# Shaping an antibody interface against a BsuPI-related protein

The target is a BsuPI-related putative proteinase inhibitor from *Alkaliphilus*, possibly a single domain of it. The binder is an antibody Fv.

Target sequence: MKLVGGYEKESNGIEINFQLENMLNNSVSLTFPSGQQYEIYIVNDGGEEVYRYSEDRFFTMAMMMKQLEPGERLSWKEVWNYTNKAGQKLTNGQYKVYVELKAMADDPGIVSRSNLQLTLELNI

Starting design: VH: QVQLQESGPGLVKPSQTLSLTCTVSGGSISAGNLWWSWIRQPPGKGLEWIGVIIIDLATNYSPSLKSRVSISWDTSKNQFSLKLSSVTPADTAVYYCARSRLLLGHLAIDYWGQGTMVTVSS VL: QSALTQPPSVSGTPGQSVTISCAGANNDIGDGFSVSWYQQLPGTAPKLMIYKVSNRPSGIPDRFSGSKSGNTASLTISGLQAEDEADYYCASWDKNGQIVFGTGTKLTVL

The two are predicted to dock like this:
Amino acid sequence: MKLVGGYEKESNGIEINFQLENMLNNSVSLTFPSGQQYEIYIVNDGGEEVYRYSEDRFFTMAMMMKQLEPGERLSWKEVWNYTNKAGQKLTNGQYKVYVELKAMADDPGIVSRSNLQLTLELNI
Amino acid sequence: QVQLQESGPGLVKPSQTLSLTCTVSGGSISAGNLWWSWIRQPPGKGLEWIGVIIIDLATNYSPSLKSRVSISWDTSKNQFSLKLSSVTPADTAVYYCARSRLLLGHLAIDYWGQGTMVTVSS
Amino acid sequence: QSALTQPPSVSGTPGQSVTISCAGANNDIGDGFSVSWYQQLPGTAPKLMIYKVSNRPSGIPDRFSGSKSGNTASLTISGLQAEDEADYYCASWDKNGQIVFGTGTKLTVL
């Protein structure tokens, strides 16, 4: 199983869509150790981080366990409005969007950290 | 074989910060699916969980200690550390570092340090 | 944060079986009640004896067994031996993402 996704450009931002499907023949148990189920951060071509999903949010400390049956899917979406951390609207440039699920499985040989990560190339 | 070893001062004065380090050998602290905890036991009393770190995923602290506790790590030294600020004699305990993992989908503490006694006294 | 409830003490004679209970509060931890059990010999760190209610790690004698009924787990020690005299703790992860220990049980071998 592997995190996959993409984005849709809009006039004032992007909508980032990502999902995880259990493509194995067995159930997989995922543990989310806090209320933060994912992280998204965006860097420009100079390596500067311009957005981080968690930066202005707080999360519960509640653990969640989810069991995925074969063929079952988890899906998420988030919006970035092209605004950097200083509040300035970005109008052009090349960016990388990093998406990470903040989850783990019992066996890292079945589901590894790289299976829970996604990188997207973005030009504004 | 994984081993955990606590280190730090055995005597701390009231109002100071208690600092302990757990050195891990036989495995990486950044390996996936591992919880790294601090646990304490006052003399003659039961076990009390202090907090946990899951490297790059989460930290969580006991509500009663949350305002005074932090857990940090250093992957280059393969260590994680406890700081407990503003200590009082009630913080006198044996302090354990510990590793937990999911075993058959359920959390268990599979390795404990030997423990280090910390006394808080004038 | 609620501790898991254990009897303060139990006792038995060599060769008998004893059972130590561990009761949760009115909530399930994760997808159903599950505990691990730890033996603490005097002056030592705790040792994992049982995980996920009834599983023994390698090297743990089969006279240590675990079970549950509803929100109560039990550790049973059959063929009691003098070296089993220790403190025993159950533990679980609560729904707030915290490790919760039982209150502890002192086992005395008479």

The site consists mostly of loops. One stretch runs from K102 through M104, D106 and P108 to V111 and S112, followed by the helical residues R113 and L116. T31, P33, M61 and M63 supply further, largely nonpolar surface.

The prefixes H: and L: mark the binder's heavy and light chains, while target residues have no prefix. Numbering is sequential along each chain, without an antibody numbering scheme. Each mutant is built from and compared with the best design so far, called the reference. All structures and binding outcomes here are computational estimates, not measurements.

## Contacts with the methionine-rich surface

The first mutant, H:N60W + H:L102F, decreases predicted affinity. In the starting design, H:N60 in CDR-H2 rests against M61, and H:L102 in CDR-H3 against T31. Both substitutions introduce larger, rigid rings, so crowding is plausible. However, the mutant has no reliable modelled pose, and the effects of the two cannot be separated.

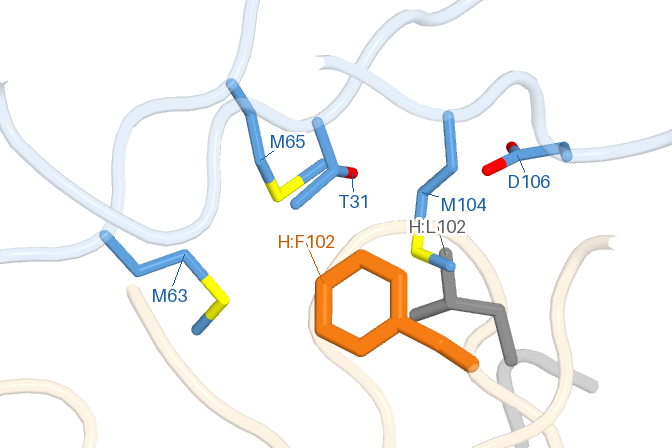
H:L102F is shown near T31, M63, M65, M104 and D106, with the old side chain in gray, the new one in orange and target residues in blue. The close-ups each come from a single predicted structure, whose polar contacts are dashed; some don't hold up in repeat predictions, and the text doesn't count them.

With L:W93Y, computed binding goes down. This CDR-L3 tryptophan lies against M63, and a broad aromatic face is generally a good partner for methionine. The smaller tyrosine may cover M63 less well in this setting, although its placement is uncertain.

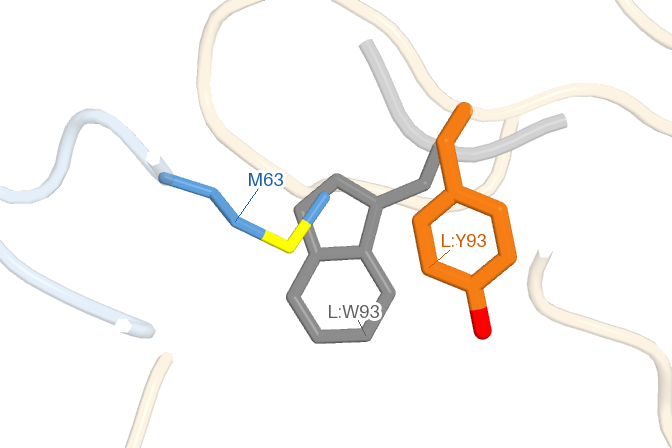
L:W93Y is shown with target residue M63.

Predicted affinity also decreases for H:L57F + H:R101I + L:G97I. In the reference, H:L57 contacts K102 and M104, H:R101 grazes D106, and L:G97 just reaches M61 and M63. Losing a positive charge near D106 or a flexible glycine in CDR-L3 could be costly, but no dependable structure is available to settle the cause. The starting design remains the reference.

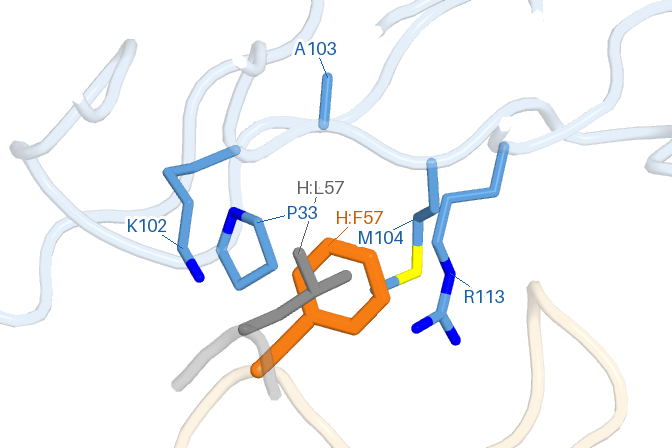
H:L57F is shown among P33, K102, A103, M104 and R113.

## CDR-H1 and the segment from M104 to R113

H:N33Y makes computed binding go up, and this mutant becomes the reference. The original asparagine touches P108 and hydrogen-bonds to the backbone of D106. Tyrosine reaches farther, lying against M104, A105, D107, P108 and V111 and hydrogen-bonding to the backbone of V111, S112 and R113. Elsewhere, L:K95 gains a main-chain hydrogen bond with the backbone of M63.

Because the substitution is made alone, the gain belongs to it. Tyrosine appears to suit this loop because its ring covers nonpolar surface while its hydroxyl meets exposed backbone groups.

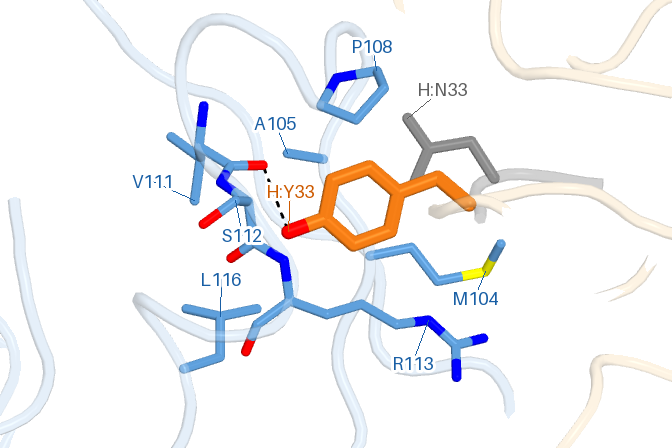
H:N33Y is shown with M104, A105, P108, V111, S112, R113 and L116.

For H:Y33R + H:D56N + L:N96D, predicted affinity decreases sharply. Arginine replaces the tyrosine ring with a flexible, positively charged side chain near R113, a likely source of the loss. Yet H:D56, whose backbone bonds to K102, changes too, and L:N96 acquires a charge beside M61. The new contacts cannot be assigned with confidence, and none of these substitutions is kept.

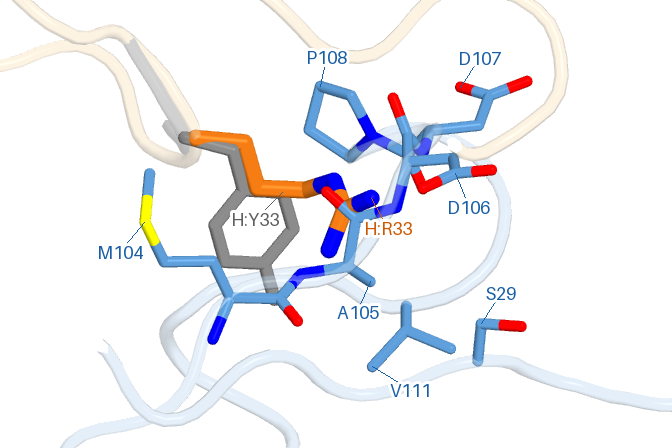
H:Y33R, laid onto the reference pose, is shown with S29, M104, A105, D106, D107, P108 and V111.

At the neighboring position, H:G32F sends computed binding down. The glycine makes only marginal contact with P108, and the phenylalanine mutant cannot be placed reliably. A bulky ring may not fit here, or the loop may need glycine's backbone freedom to present H:Y33. Glycine stays.

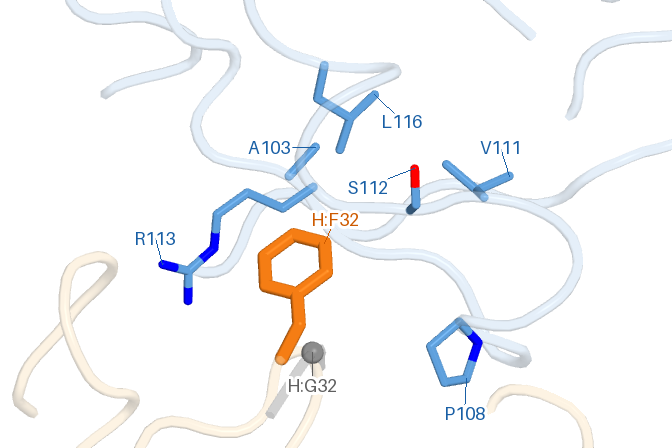
H:G32F is shown with A103, P108, V111, S112, R113 and L116.

## The CDR3 loops around D106 and M63

H:L104S + L:D94N produces a large increase in predicted affinity, and both substitutions enter the reference. H:L104 only brushes D106, whereas H:S104 hydrogen-bonds to it through its own backbone. L:D94 has no persistent target contact, and L:N94 just reaches M63.

The surrounding interface shifts as well. H:L102 gains contact with M104 and A105, and H:L107 with M63, while the contacts of H:W35 with M63, H:L57 with M104 and H:A58 with P33 recede. A small polar residue may let CDR-H3 settle closer to the acidic D106, and removing a charge may help CDR-L3 beside methionine. Neither substitution is tested alone, so the credit belongs to the pair.

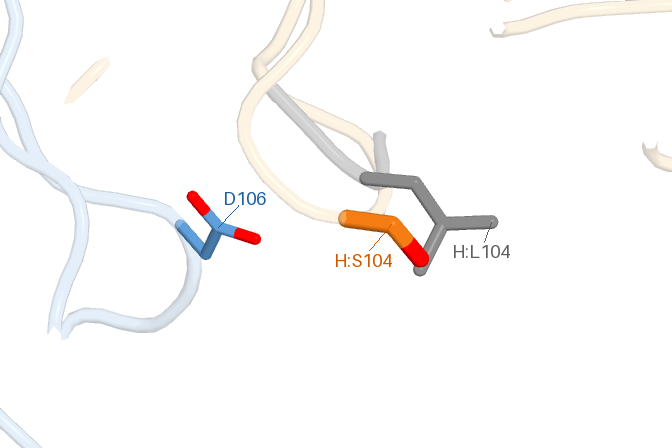
H:L104S is shown with target residue D106.

Computed binding goes down steeply with H:Y33D + H:R101G + L:G97F. In the reference, H:Y33 now also lies against R113 and L116, and H:R101 hydrogen-bonds to the backbone of D106. Aspartate is probably too short to replace tyrosine, and glycine has no side chain to replace arginine's. Together they also make the binder more negative near D106 and D107, while L:G97F adds bulk near M61 and M63. These explanations are inferences, since the mutant's binding geometry is unresolved.

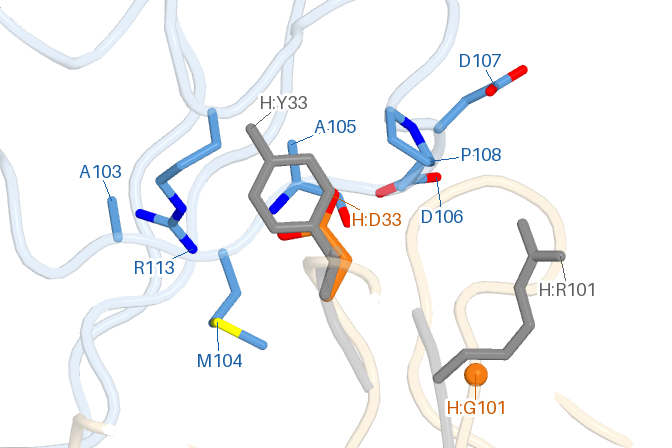
H:Y33D + H:R101G, laid onto the reference pose, is shown with A103 through P108 and R113.

H:Y33F + H:L102G + L:G97V likewise decreases predicted affinity greatly, leaving the reference in place. Phenylalanine keeps the ring but lacks the hydroxyl that bonds to the target backbone. Glycine removes the leucine side chain lying across T31, M104, A105 and D106, and valine may restrict CDR-L3. With three simultaneous changes and no trustworthy pose, this mutant does not isolate the value of the hydroxyl.

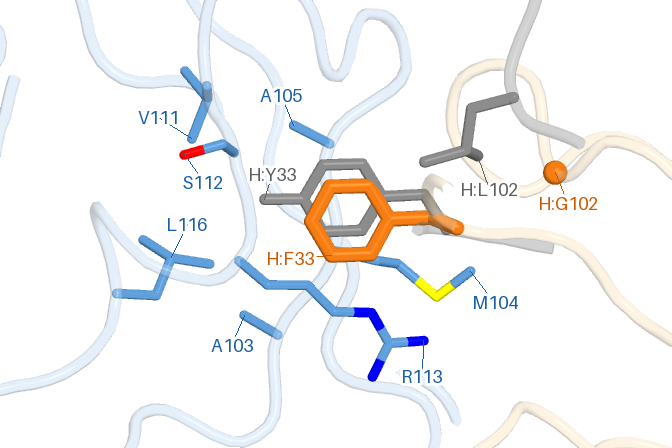
H:Y33F + H:L102G is shown with A103, M104, A105, V111, S112, R113 and L116.

## CDR-H2 and the light-chain periphery

With H:L57Y + H:A58H + L:W93Y, predicted affinity increases, and all three substitutions are carried forward. H:Y57 keeps leucine's contacts with P33 and K102, reaches M104 and hydrogen-bonds to the backbone of A103. Where H:A58 only skims P33, histidine rests against both P33 and M61. H:W35 gains contact with P33 and M63, and H:D56 with R113, although H:Y33 loses D107 and H:I54 loses P33.

L:W93Y, which lowers computed binding on its own in the starting design, now replaces a tryptophan that hardly reaches M63, and the tyrosine makes no lasting target contact. There may simply be less to lose at this position. The contacts point toward CDR-H2 as the source of the gain, without isolating it.

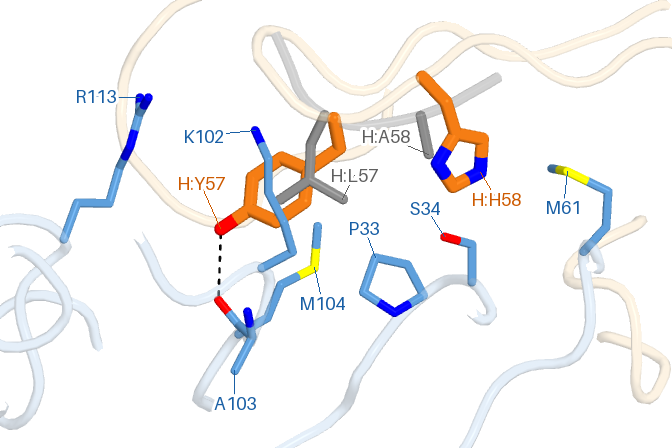
H:L57Y + H:A58H is shown with P33, S34, M61, K102, A103, M104 and R113.

Computed binding goes down for H:T59I + L:F33Y + L:S34A. Heavy-chain position 59 only grazes M61 with either side chain, and neither light-chain position engages the target steadily before or after. H:D56 loses its salt bridge with R113, and H:Y57 loses contact with P33. These indirect losses may outweigh the gains, which include a hydrogen bond from H:Y57 to R113.

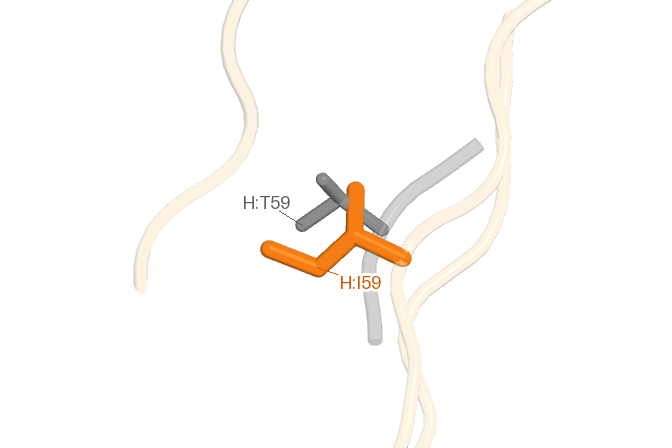
H:T59I is shown in the triple mutant, with no target residue close enough to draw.

H:T59I + L:S34A also decreases predicted affinity, so the decline does not require L:F33Y. The substituted residues again gain no target contacts. H:D56 loses both its salt bridge with R113 and its backbone hydrogen bond to K102, which added packing by H:Y33, H:I54 and H:Y57 apparently does not offset.

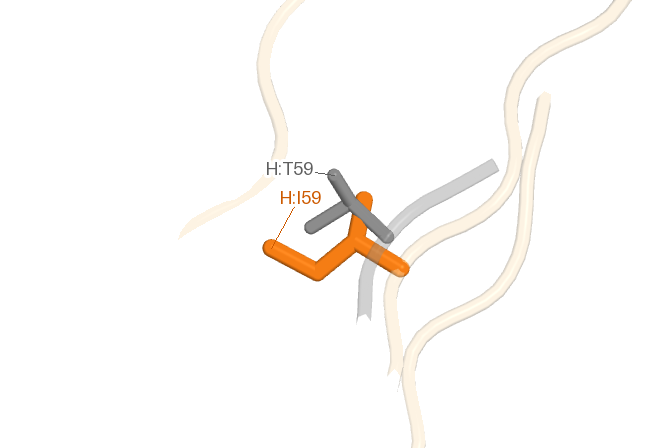
H:T59I is shown in the double mutant, with no target residue near enough to include.

On its own, H:T59I still takes computed binding down. Its contact with M61 stays marginal, while neighboring H:H58 loses M61 and H:I54 gains P33. This substitution is therefore sufficient for a decline, even without loss of the salt bridge. The threonine hydroxyl may help support the shape of CDR-H2, which would fit all three mutants containing isoleucine here. The reference keeps threonine.

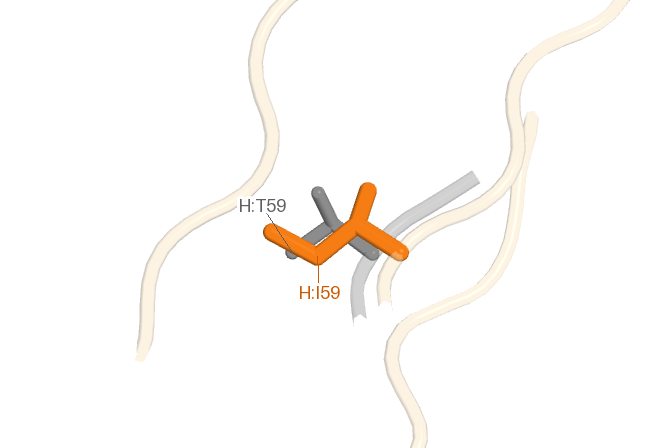
H:T59I is shown as a single substitution, with no target residue within drawing range.

L:V53N leaves predicted affinity essentially unchanged and is not adopted. Neither valine nor asparagine at this CDR-L2 position contacts the target consistently. L:N96 loses its contact with M61, with little apparent consequence.

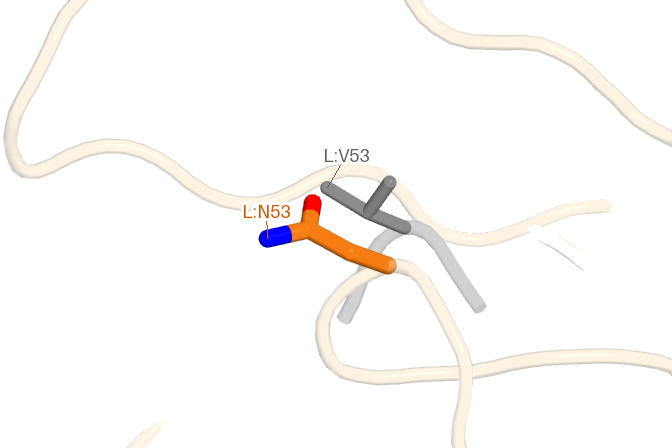
L:V53N is shown, with no target residue close enough to appear.

## The assembled interface

The best design carries H:N33Y + H:L57Y + H:A58H + H:L104S + L:W93Y + L:D94N. Its predicted affinity is far higher than that of the starting design, and its interface is modelled with confidence.

Final design: VH: QVQLQESGPGLVKPSQTLSLTCTVSGGSISAGYLWWSWIRQPPGKGLEWIGVIIIDYHTNYSPSLKSRVSISWDTSKNQFSLKLSSVTPADTAVYYCARSRLLSGHLAIDYWGQGTMVTVSS VL: QSALTQPPSVSGTPGQSVTISCAGANNDIGDGFSVSWYQQLPGTAPKLMIYKVSNRPSGIPDRFSGSKSGNTASLTISGLQAEDEADYYCASYNKNGQIVFGTGTKLTVL

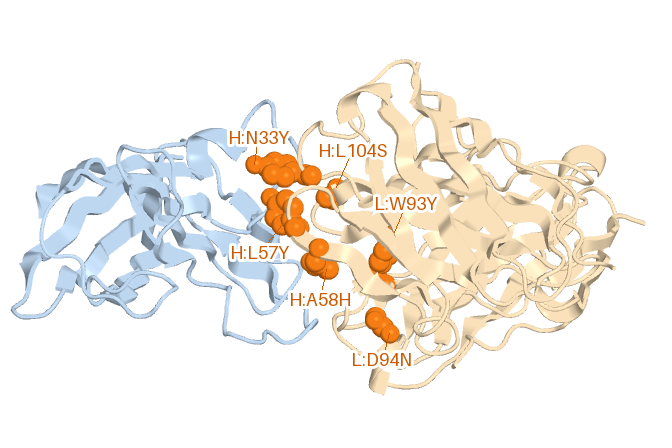
The final complex is shown with the target in pale blue, the binder in pale orange and side chains that differ from the start as orange spheres.

The predictions favor a binder that covers the target's methionines and prolines while hydrogen-bonding to its loop backbone. The clearest case is H:Y33, with its ring against M104 and P108 and its hydroxyl toward V111 through R113. In CDR-H2, the favored combination places the polar rings of H:Y57 and H:H58 around P33, with acidic H:D56 paired to R113.

Hydrophobic H:W35, H:I54, H:L102 and H:L107 between them cover M104 and M63. D106 is held by H:R101 and the backbones of the small residues H:S104 and H:G105. The light chain contributes mainly through the backbone of L:K95 at M63.

The predictions argue against phenylalanine in place of H:G32 and isoleucine in place of H:T59, even though both positions make little contact. With less certainty, because the evidence comes from combined substitutions, they also discourage replacing H:Y33, particularly with a charged residue, replacing H:R101 or H:L102, and adding bulk at L:G97.